# Reshaping a minibinder for a DUF1273 family protein

Our target is a DUF1273 family protein from Actinomycetes.

Here is its sequence: MRIAITGHRDLDETTTARVDAAIRELLRDHGTRDIVGVSCLADGADQIFARAVLELGGRLEVIVPATGYAAALGARARRGFEELKARAAVVLPLRHPRPGPGPYREAGLAMLARVDRLIAVWDGAPARGRGGTAEVVEYARRQKMDVQVIWPAGATRTGAPAT

And here is the 72-residue minibinder we start from: QLDAFLAVFEIFLDNLFDTIRAFFAAENDDDGDDDDREKRRERFAKKIERQFSFMQIFLKDYREEEEEEEQQ

Folding the sequences together gives this model.
């Protein structure tokens, strides 16, 4: 069973814990044997998923959208990226010279072409442009791919302004 | 530009070839139940169609980027 992840990066600590539990429950429900997880290893949902796949005995495949992608992550997320990539069975660099919405959109398409199902950590908001979670979900649903949406009750994003 | 296009395009081709190889490996091991063969072929065709659809979106984006550059 080949499963991709997409989702928001800016999860608070409580939301992170709830998302982790929900992802692990979904992975167990699909059977943990022979799971192949596909991720770009972004902060938040991507790295939560990747850790869960490996800890449940699955294989990890990584798509790197562009040169400098890891450098554009925050320090903690960059360390997680390097640790998880080192444990991946497959690493596929897309060789775009700079990160950005275009390379992220193409990584999403390449990822969807490699999998049977999508997990989306997503608040349901419509797409605001290219390369985001809503766009990946739209493509998957257009092709009748199984999409499992996770957004725990009371979930918030750390980057949301109070006002 | 060319390197990025080829890297992405190659991923789509590898996925197609892997799907084709896996399907024909299963056909060779089949014990001849007609209903199971028909269901496997249907799933195979749907998976191929989906992979082509994602590749077509990628190619449409490439064409649109070329058109935008020409308009500048």
């Amino acid at each position: 069973m080949r499963i991709a992840i997409t989702g928001h990066r800016d999860l608070d600590e409580t939301t992170t814990a709830r998302v982790d539990a929900a992802i692990r429950e979904l992975l167990r429900d699909h059977g943990t044997r022979d799971i192949v997880g596909v991720s770009c290893l972004a902060d938040g949902a991507d790295q939560i998923f990747a850790r869960a796949v490996l800890e449940l005995g699955g294989r990890l495949e990584v798509i790197v959208p562009a040169t400098g992608y890891a450098a554009a992550l925050g320090a903690r997320a960059r360390r997680g990226f390097e640790e998880l990539k080192a444990r991946a069975a497959v690493v596929l660099p897309l060789r775009h010279p700079r990160p950005g919405p275009g390379p992220y959109r193409e990584a999403g398409l390449a990822m969807l072409a490699r999998v049977d199902r999508l997990i989306a950590v997503w608040d349901g908001a419509p797409a605001r442009g290219r390369g985001g979670t809503a766009e990946v979900v739209e493509y998957a649903r257009r092709q009748k791919m199984d999409v499992q949406v996770i957004w725990p009750a009371g979930a918030t994003r750390t980057g949301a302004p109070a006002t | 530009q060319l390197d990025a296009f080829l890297a992405v395009f190659e991923i789509f081709l590898d996925n197609l070839f892997d799907t084709i190889r896996a399907f024909f490996a299963a056909e060779n091991d089949d014990d001849g139940d007609d209903d199971d063969r028909e269901k496997r072929r249907e799933r195979f065709a749907k998976k191929i169609e989906r992979q082509f659809s994602f590749m077509q979106i990628f190619l449409k984006d490439y064409r649109e980027e070329e058109e935008e550059e020409e308009q500048q």

All structures and binding effects here are computed, not measured, so they may be mistaken.

## 1. A4->E and S53->G

We begin with A4->E in the binder's first helix and S53->G in its second, a pair predicted to stabilize the complex. Alanine rests against the target's H96, and the longer glutamate reaches R95 too. Glycine gives up serine's hydrogen bond to target Q143, and the binder's Q51 loses one to the backbone of target A113. We cannot say which mutation drives the gain, and both carry forward.

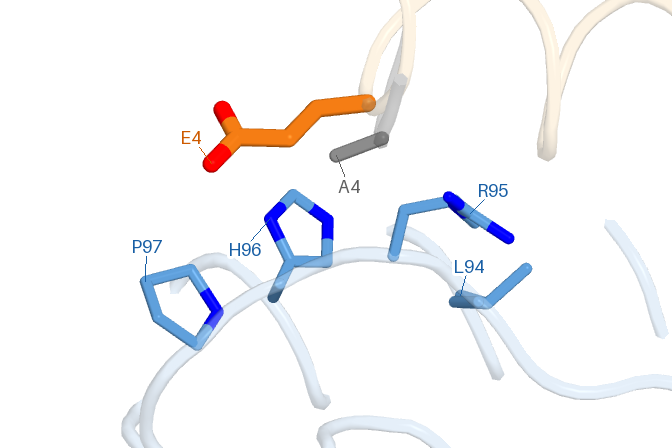
A4->E near target R95 and H96, with the old side chain in gray, the new one in orange and target residues in blue. Here and below, any dashes link polar atoms that lie close in one sampled model; the text follows the consensus of the predictions, so the two can differ.

## 2. N15->A

Next comes N15->A in the first helix, which is predicted to stabilize the complex further. Asparagine hydrogen-bonds to the target's R114 and A113 backbone, whereas alanine simply nestles against both residues. Notice that the binder's Q51 regains its bond to A113, perhaps because the smaller neighbor leaves it room. This becomes the best design so far.

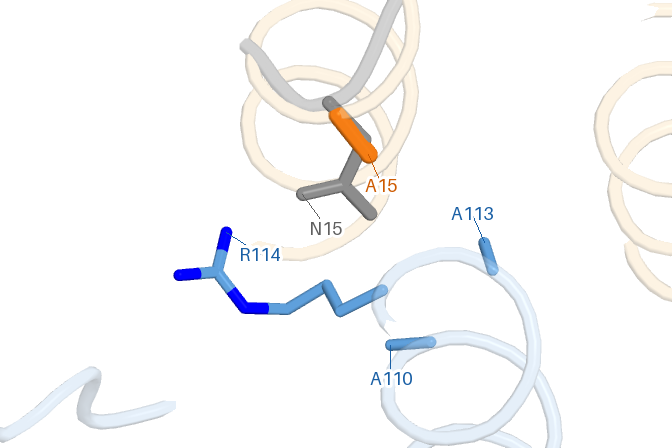
N15->A beside target A110, A113 and R114.

## 3. I11->F, F54->Y and E65->Y

Together, I11->F, F54->Y and E65->Y are predicted to destabilize the complex. The ring at position 11 leaves target A110 for P93 and L94, while the binder's A7 and V8 lose touch with L94. Y54 brings a hydroxyl into a largely nonpolar patch, and Y65 forfeits a salt bridge with target R105. Any of these could be responsible, and we keep none.

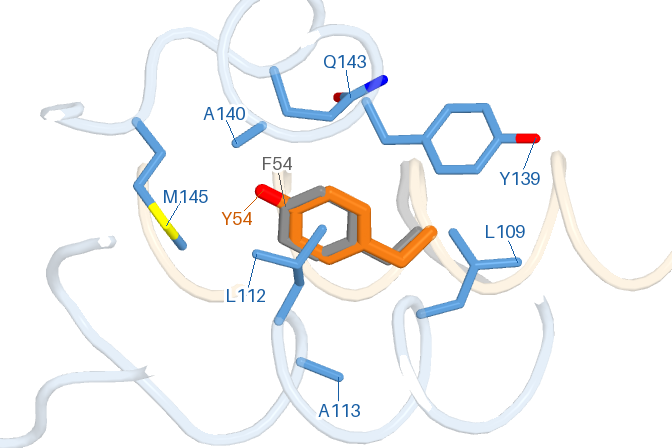
F54->Y among target L109, L112, Y139 and M145.

## 4. V8->T, F12->A and D61->N

With V8->T, F12->A and D61->N, predicted stability stays about the same. Threonine gains a hydrogen bond to target E106. Against that, alanine loses most of the ring's contact with target L109, A110 and A113, and asparagine loses a salt bridge to target R105. Gains and losses may cancel, or each may be small. The best design so far stands.

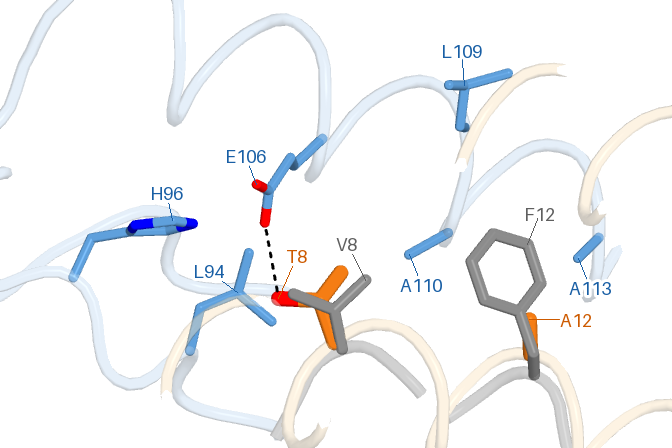
V8->T and F12->A with target L94, E106, L109 and A113.

## 5. V8->T

What about V8->T alone? It is predicted to neither stabilize nor destabilize the complex. Threonine resembles valine in shape but carries a hydroxyl, which bonds to target E106 as contact with target L94 disappears. That looks like an even trade, and valine stays.

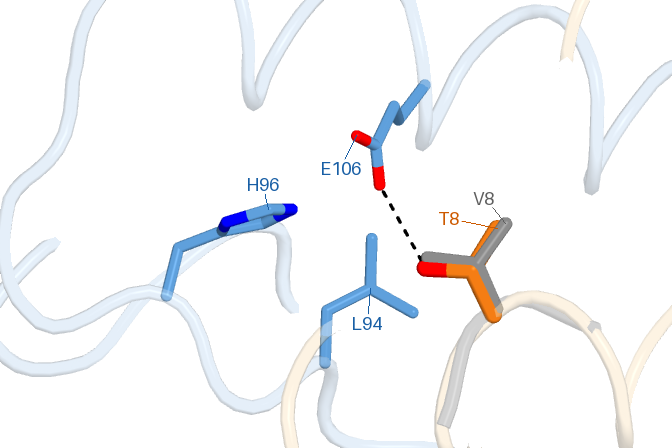
V8->T near target L94, H96 and E106.

## 6. F12->L

F12->L, in the first helix, makes little difference to predicted stability. Phenylalanine lies across the target's L109, A110 and A113, which leucine only grazes. Taken with the alanine in variant 4, this suggests the ring matters less than its contacts imply. We still retain F12.

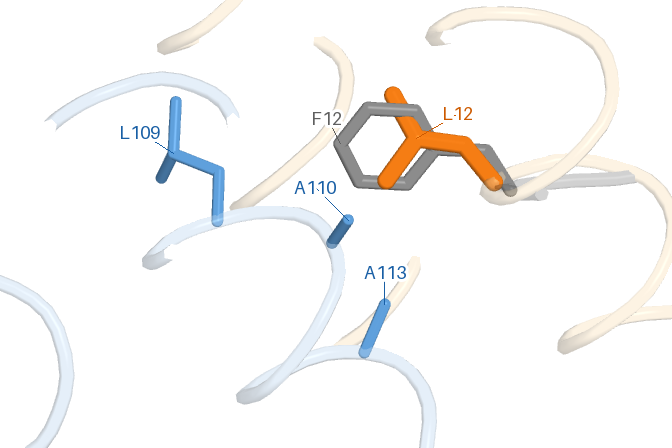
F12->L facing target L109, A110 and A113.

## 7. A7->F, A15->M and G53->Y

Now three small residues grow: A7->F, A15->M and G53->Y. This variant is predicted to destabilize the complex severely, and we discard it. Beforehand, A7 sits against target L94 and R95, A15 against target A113 and R114, and G53 near target Q143. The variant cannot be placed reliably on the target, so we have no new contacts to read. Crowding is plausible, but we cannot locate it.

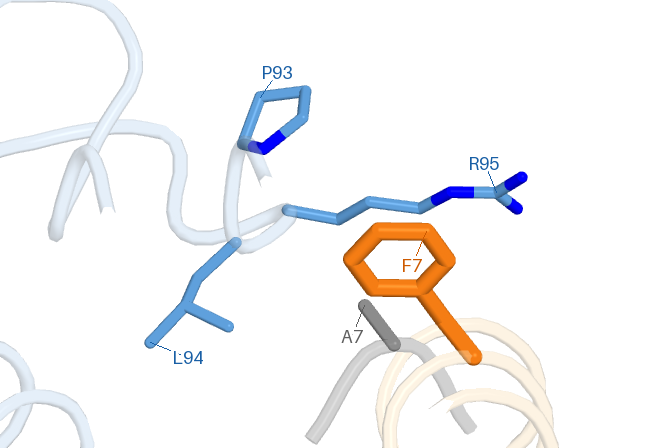
A7->F beside target P93, L94 and R95.

## 8. A7->H

A7->H leaves the modelled complex about as stable as before. Histidine keeps alanine's contacts with the target loop at L94 and R95 and hydrogen-bonds to the backbone of P93. However, the binder's V8 loses contact with target E106, and its I11 with target L92 and A110, which may offset the new bond. Alanine stays.

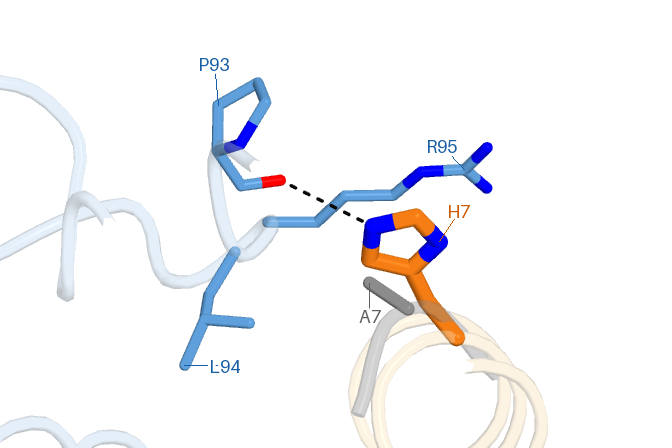
A7->H alongside target P93, L94 and R95.

## 9. D61->N

On the second helix, D61->N has no clear effect on predicted stability. Removing the charge breaks the salt bridge with target R105, but asparagine still leans against that arginine and hydrogen-bonds to target Y139. The charge seems dispensable, though we continue with aspartate.

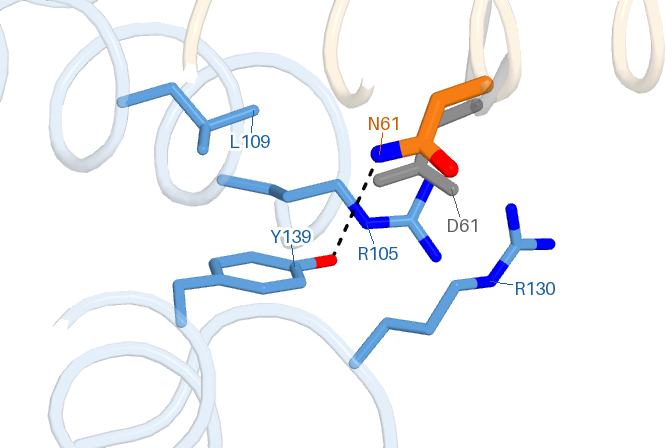
D61->N with target R105, L109, R130 and Y139.

## 10. F54->M

The mutation F54->M is predicted to destabilize the complex. Phenylalanine sits among the target's L109, L112, A113, A140, Q143 and M145. Methionine picks up Y139 there but loses L109, A140 and M145. A flexible, unbranched chain may cost more to hold in place, and we keep the ring.

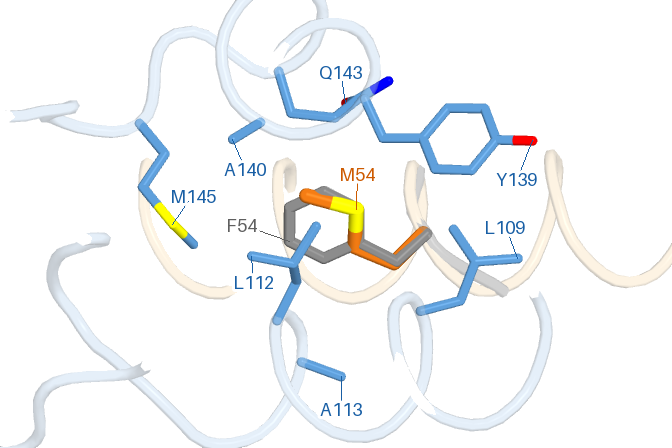
F54->M amid target L109, L112, Y139, A140 and M145.

## 11. A7->H, V8->T and E68->R

Here A7->H and V8->T return alongside E68->R, and the combination is predicted to stabilize the complex. Unlike alanine, H7 hydrogen-bonds to the target's P93 backbone and R95, while T8 trades contact with target L94 for a bond to E106. Position 68 goes from brushing target R130 to having no lasting partner.

Remember that the first two mutations are each neutral alone, and we have no separate test of the third, so none can claim the credit. All three join the best design so far.

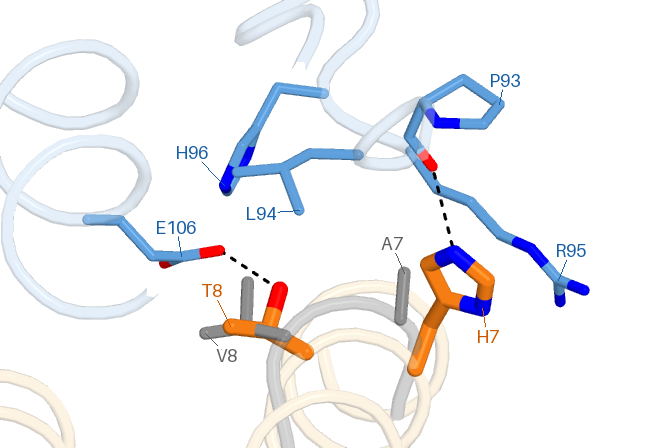
A7->H and V8->T near target P93, R95 and E106.

## 12. F54->L

In this new background, F54->L is predicted to leave stability essentially unchanged. Leucine holds on to target L112, A113 and Q143 but loses L109, Y139, A140 and M145. Methionine sheds similar contacts and fares worse, so contacts alone do not explain the difference. Leucine's branched shape or the changed background may matter. F54 remains.

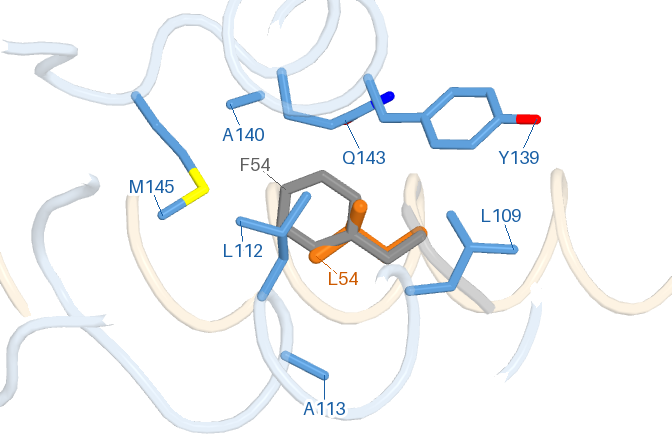
F54->L surrounded by target L109, L112, A113, Y139 and Q143.

## 13. F58->H

One helical turn along, F58->H is predicted to destabilize the complex. Both rings lie against target E106, and the only contact lost is a distant one between binder E4 and target R95. That explains little, although the site may prefer a larger, less polar ring. We stay with phenylalanine.

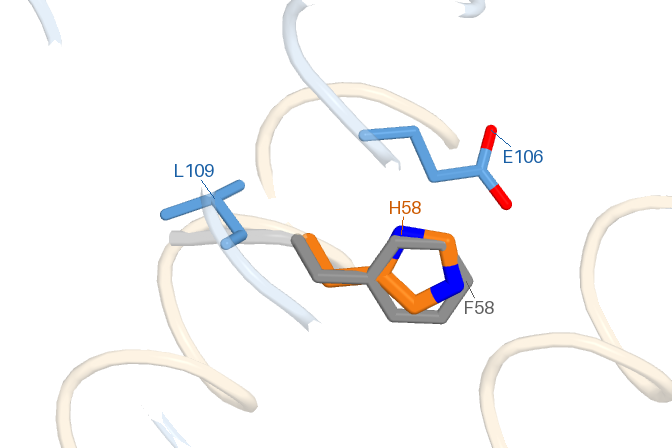
F58->H next to target E106 and L109.

## 14. K47->Y, R50->D and G53->F

Now take K47->Y, R50->D and G53->F, all in the second helix. They are predicted to destabilize the complex greatly, and no trustworthy bound arrangement emerges. Tyrosine cannot reproduce lysine's salt bridge with target D116, and aspartate lacks the long chain that arginine lays against target Q143 and M145. As in variant 7, a ring also replaces G53. Each is a possible cause, and we drop all three.

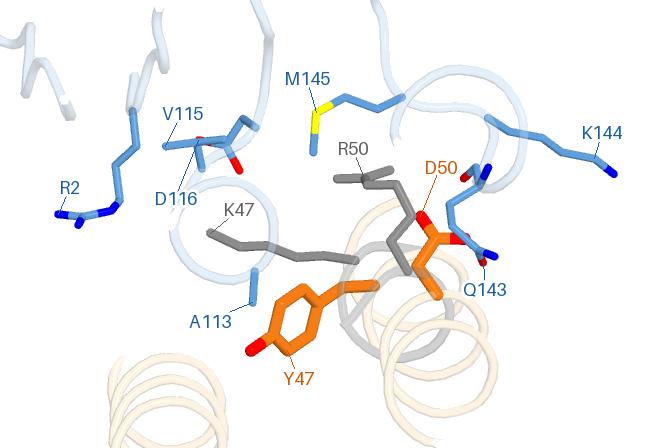
R50->D and K47->Y, overlaid on the earlier design's pose, near target R2, D116, Q143 and M145.

## 15. D34->G

D34->G comes out neutral for predicted stability. Neither residue makes lasting contact with the target from this part of the second helix, which probably explains the result. The mutation is not kept.

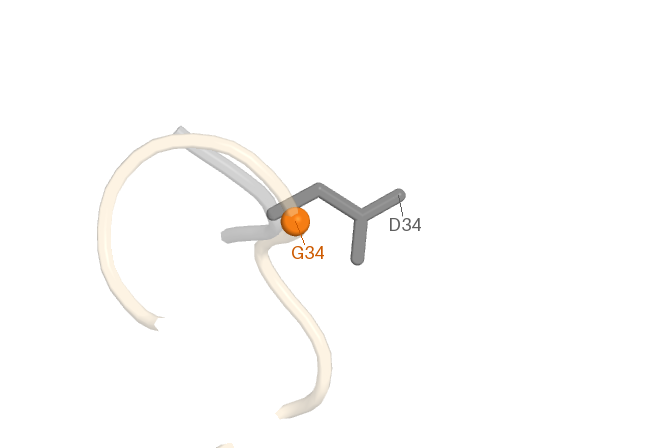
D34->G, with no target residue close enough to draw.

## 16. I57->V

Shortening a side chain with I57->V leaves the computed complex about equally stable. Valine still reaches isoleucine's partners, target L109 and Y139, so the extra carbon appears unnecessary. The best design so far is unchanged.

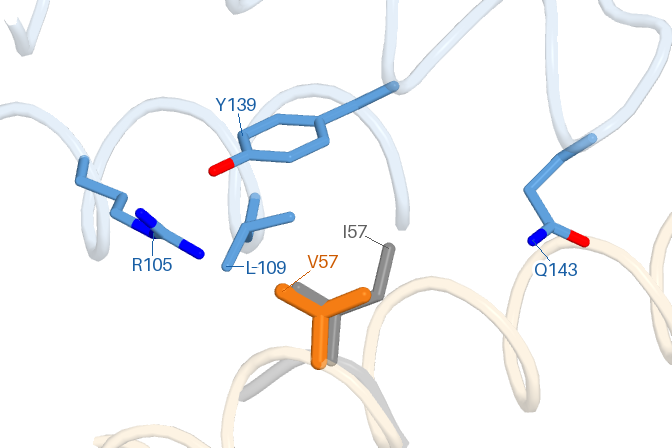
I57->V with target R105, L109, Y139 and Q143.

## 17. F9->L and F54->L

Pairing F9->L with F54->L is predicted to neither stabilize nor destabilize the complex. Position 9 has no persistent target partner with either residue. L54 again covers less than the ring, keeping target L112, A113 and Q143, and that seems sufficient. Neither mutation carries forward.

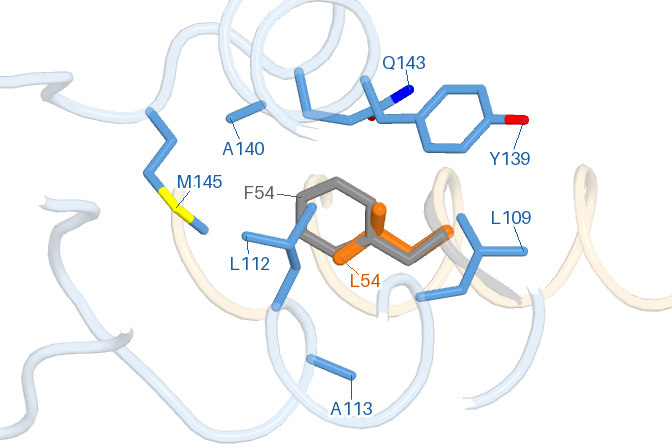
F54->L among target L112, A113, Q143 and M145.

## The resulting design and what the target asks for

Our overall best is variant 11, carrying A4->E, A7->H, V8->T, N15->A, S53->G and E68->R. Together, these are predicted to stabilize the complex greatly relative to the start, and the interface is modelled with confidence.

Here is its sequence: QLDEFLHTFEIFLDALFDTIRAFFAAENDDDGDDDDREKRRERFAKKIERQFGFMQIFLKDYREEEEREEQQ

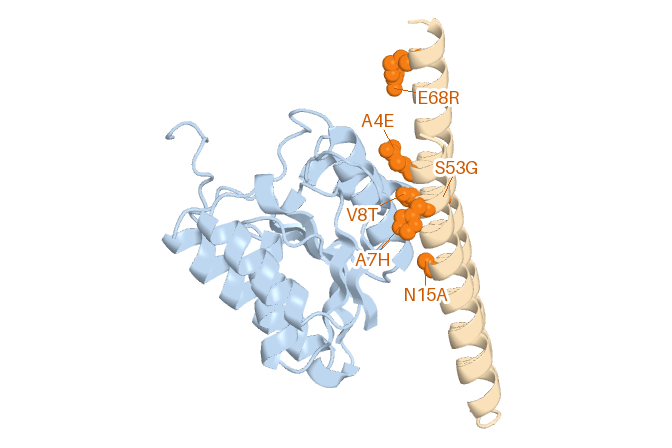
The whole final complex, with the target in pale blue, the binder in pale orange and side chains that differ from the start as orange spheres.

So what do the predictions favor? On the binder's first helix, they favor a polar set: E4 and H7 along the target loop from P93 to H96, and T8 bonded to target E106. These appear in improvements only alongside other mutations, and an added hydrogen bond alone need not help. Nonpolar I11 and F12 cover the neighboring surface, though leucine also serves at 12. At 15, alanine is preferred to asparagine.

On the second helix, the predictions favor phenylalanine or leucine at 54, facing the patch around target L112 and A113, a branched nonpolar residue at 57, and phenylalanine at 58. Around them, binder K47 pairs with target D116, R50 lies along target Q143 and M145, and Q51 bonds to the target's A113 backbone, though none is tested alone. Position 61 meets target R105 and accepts aspartate or asparagine.

The predictions argue against methionine at 54 and histidine at 58. They also suggest keeping 53 small: both variants with large predicted losses put an aromatic ring there, although each carries other mutations that could share the blame.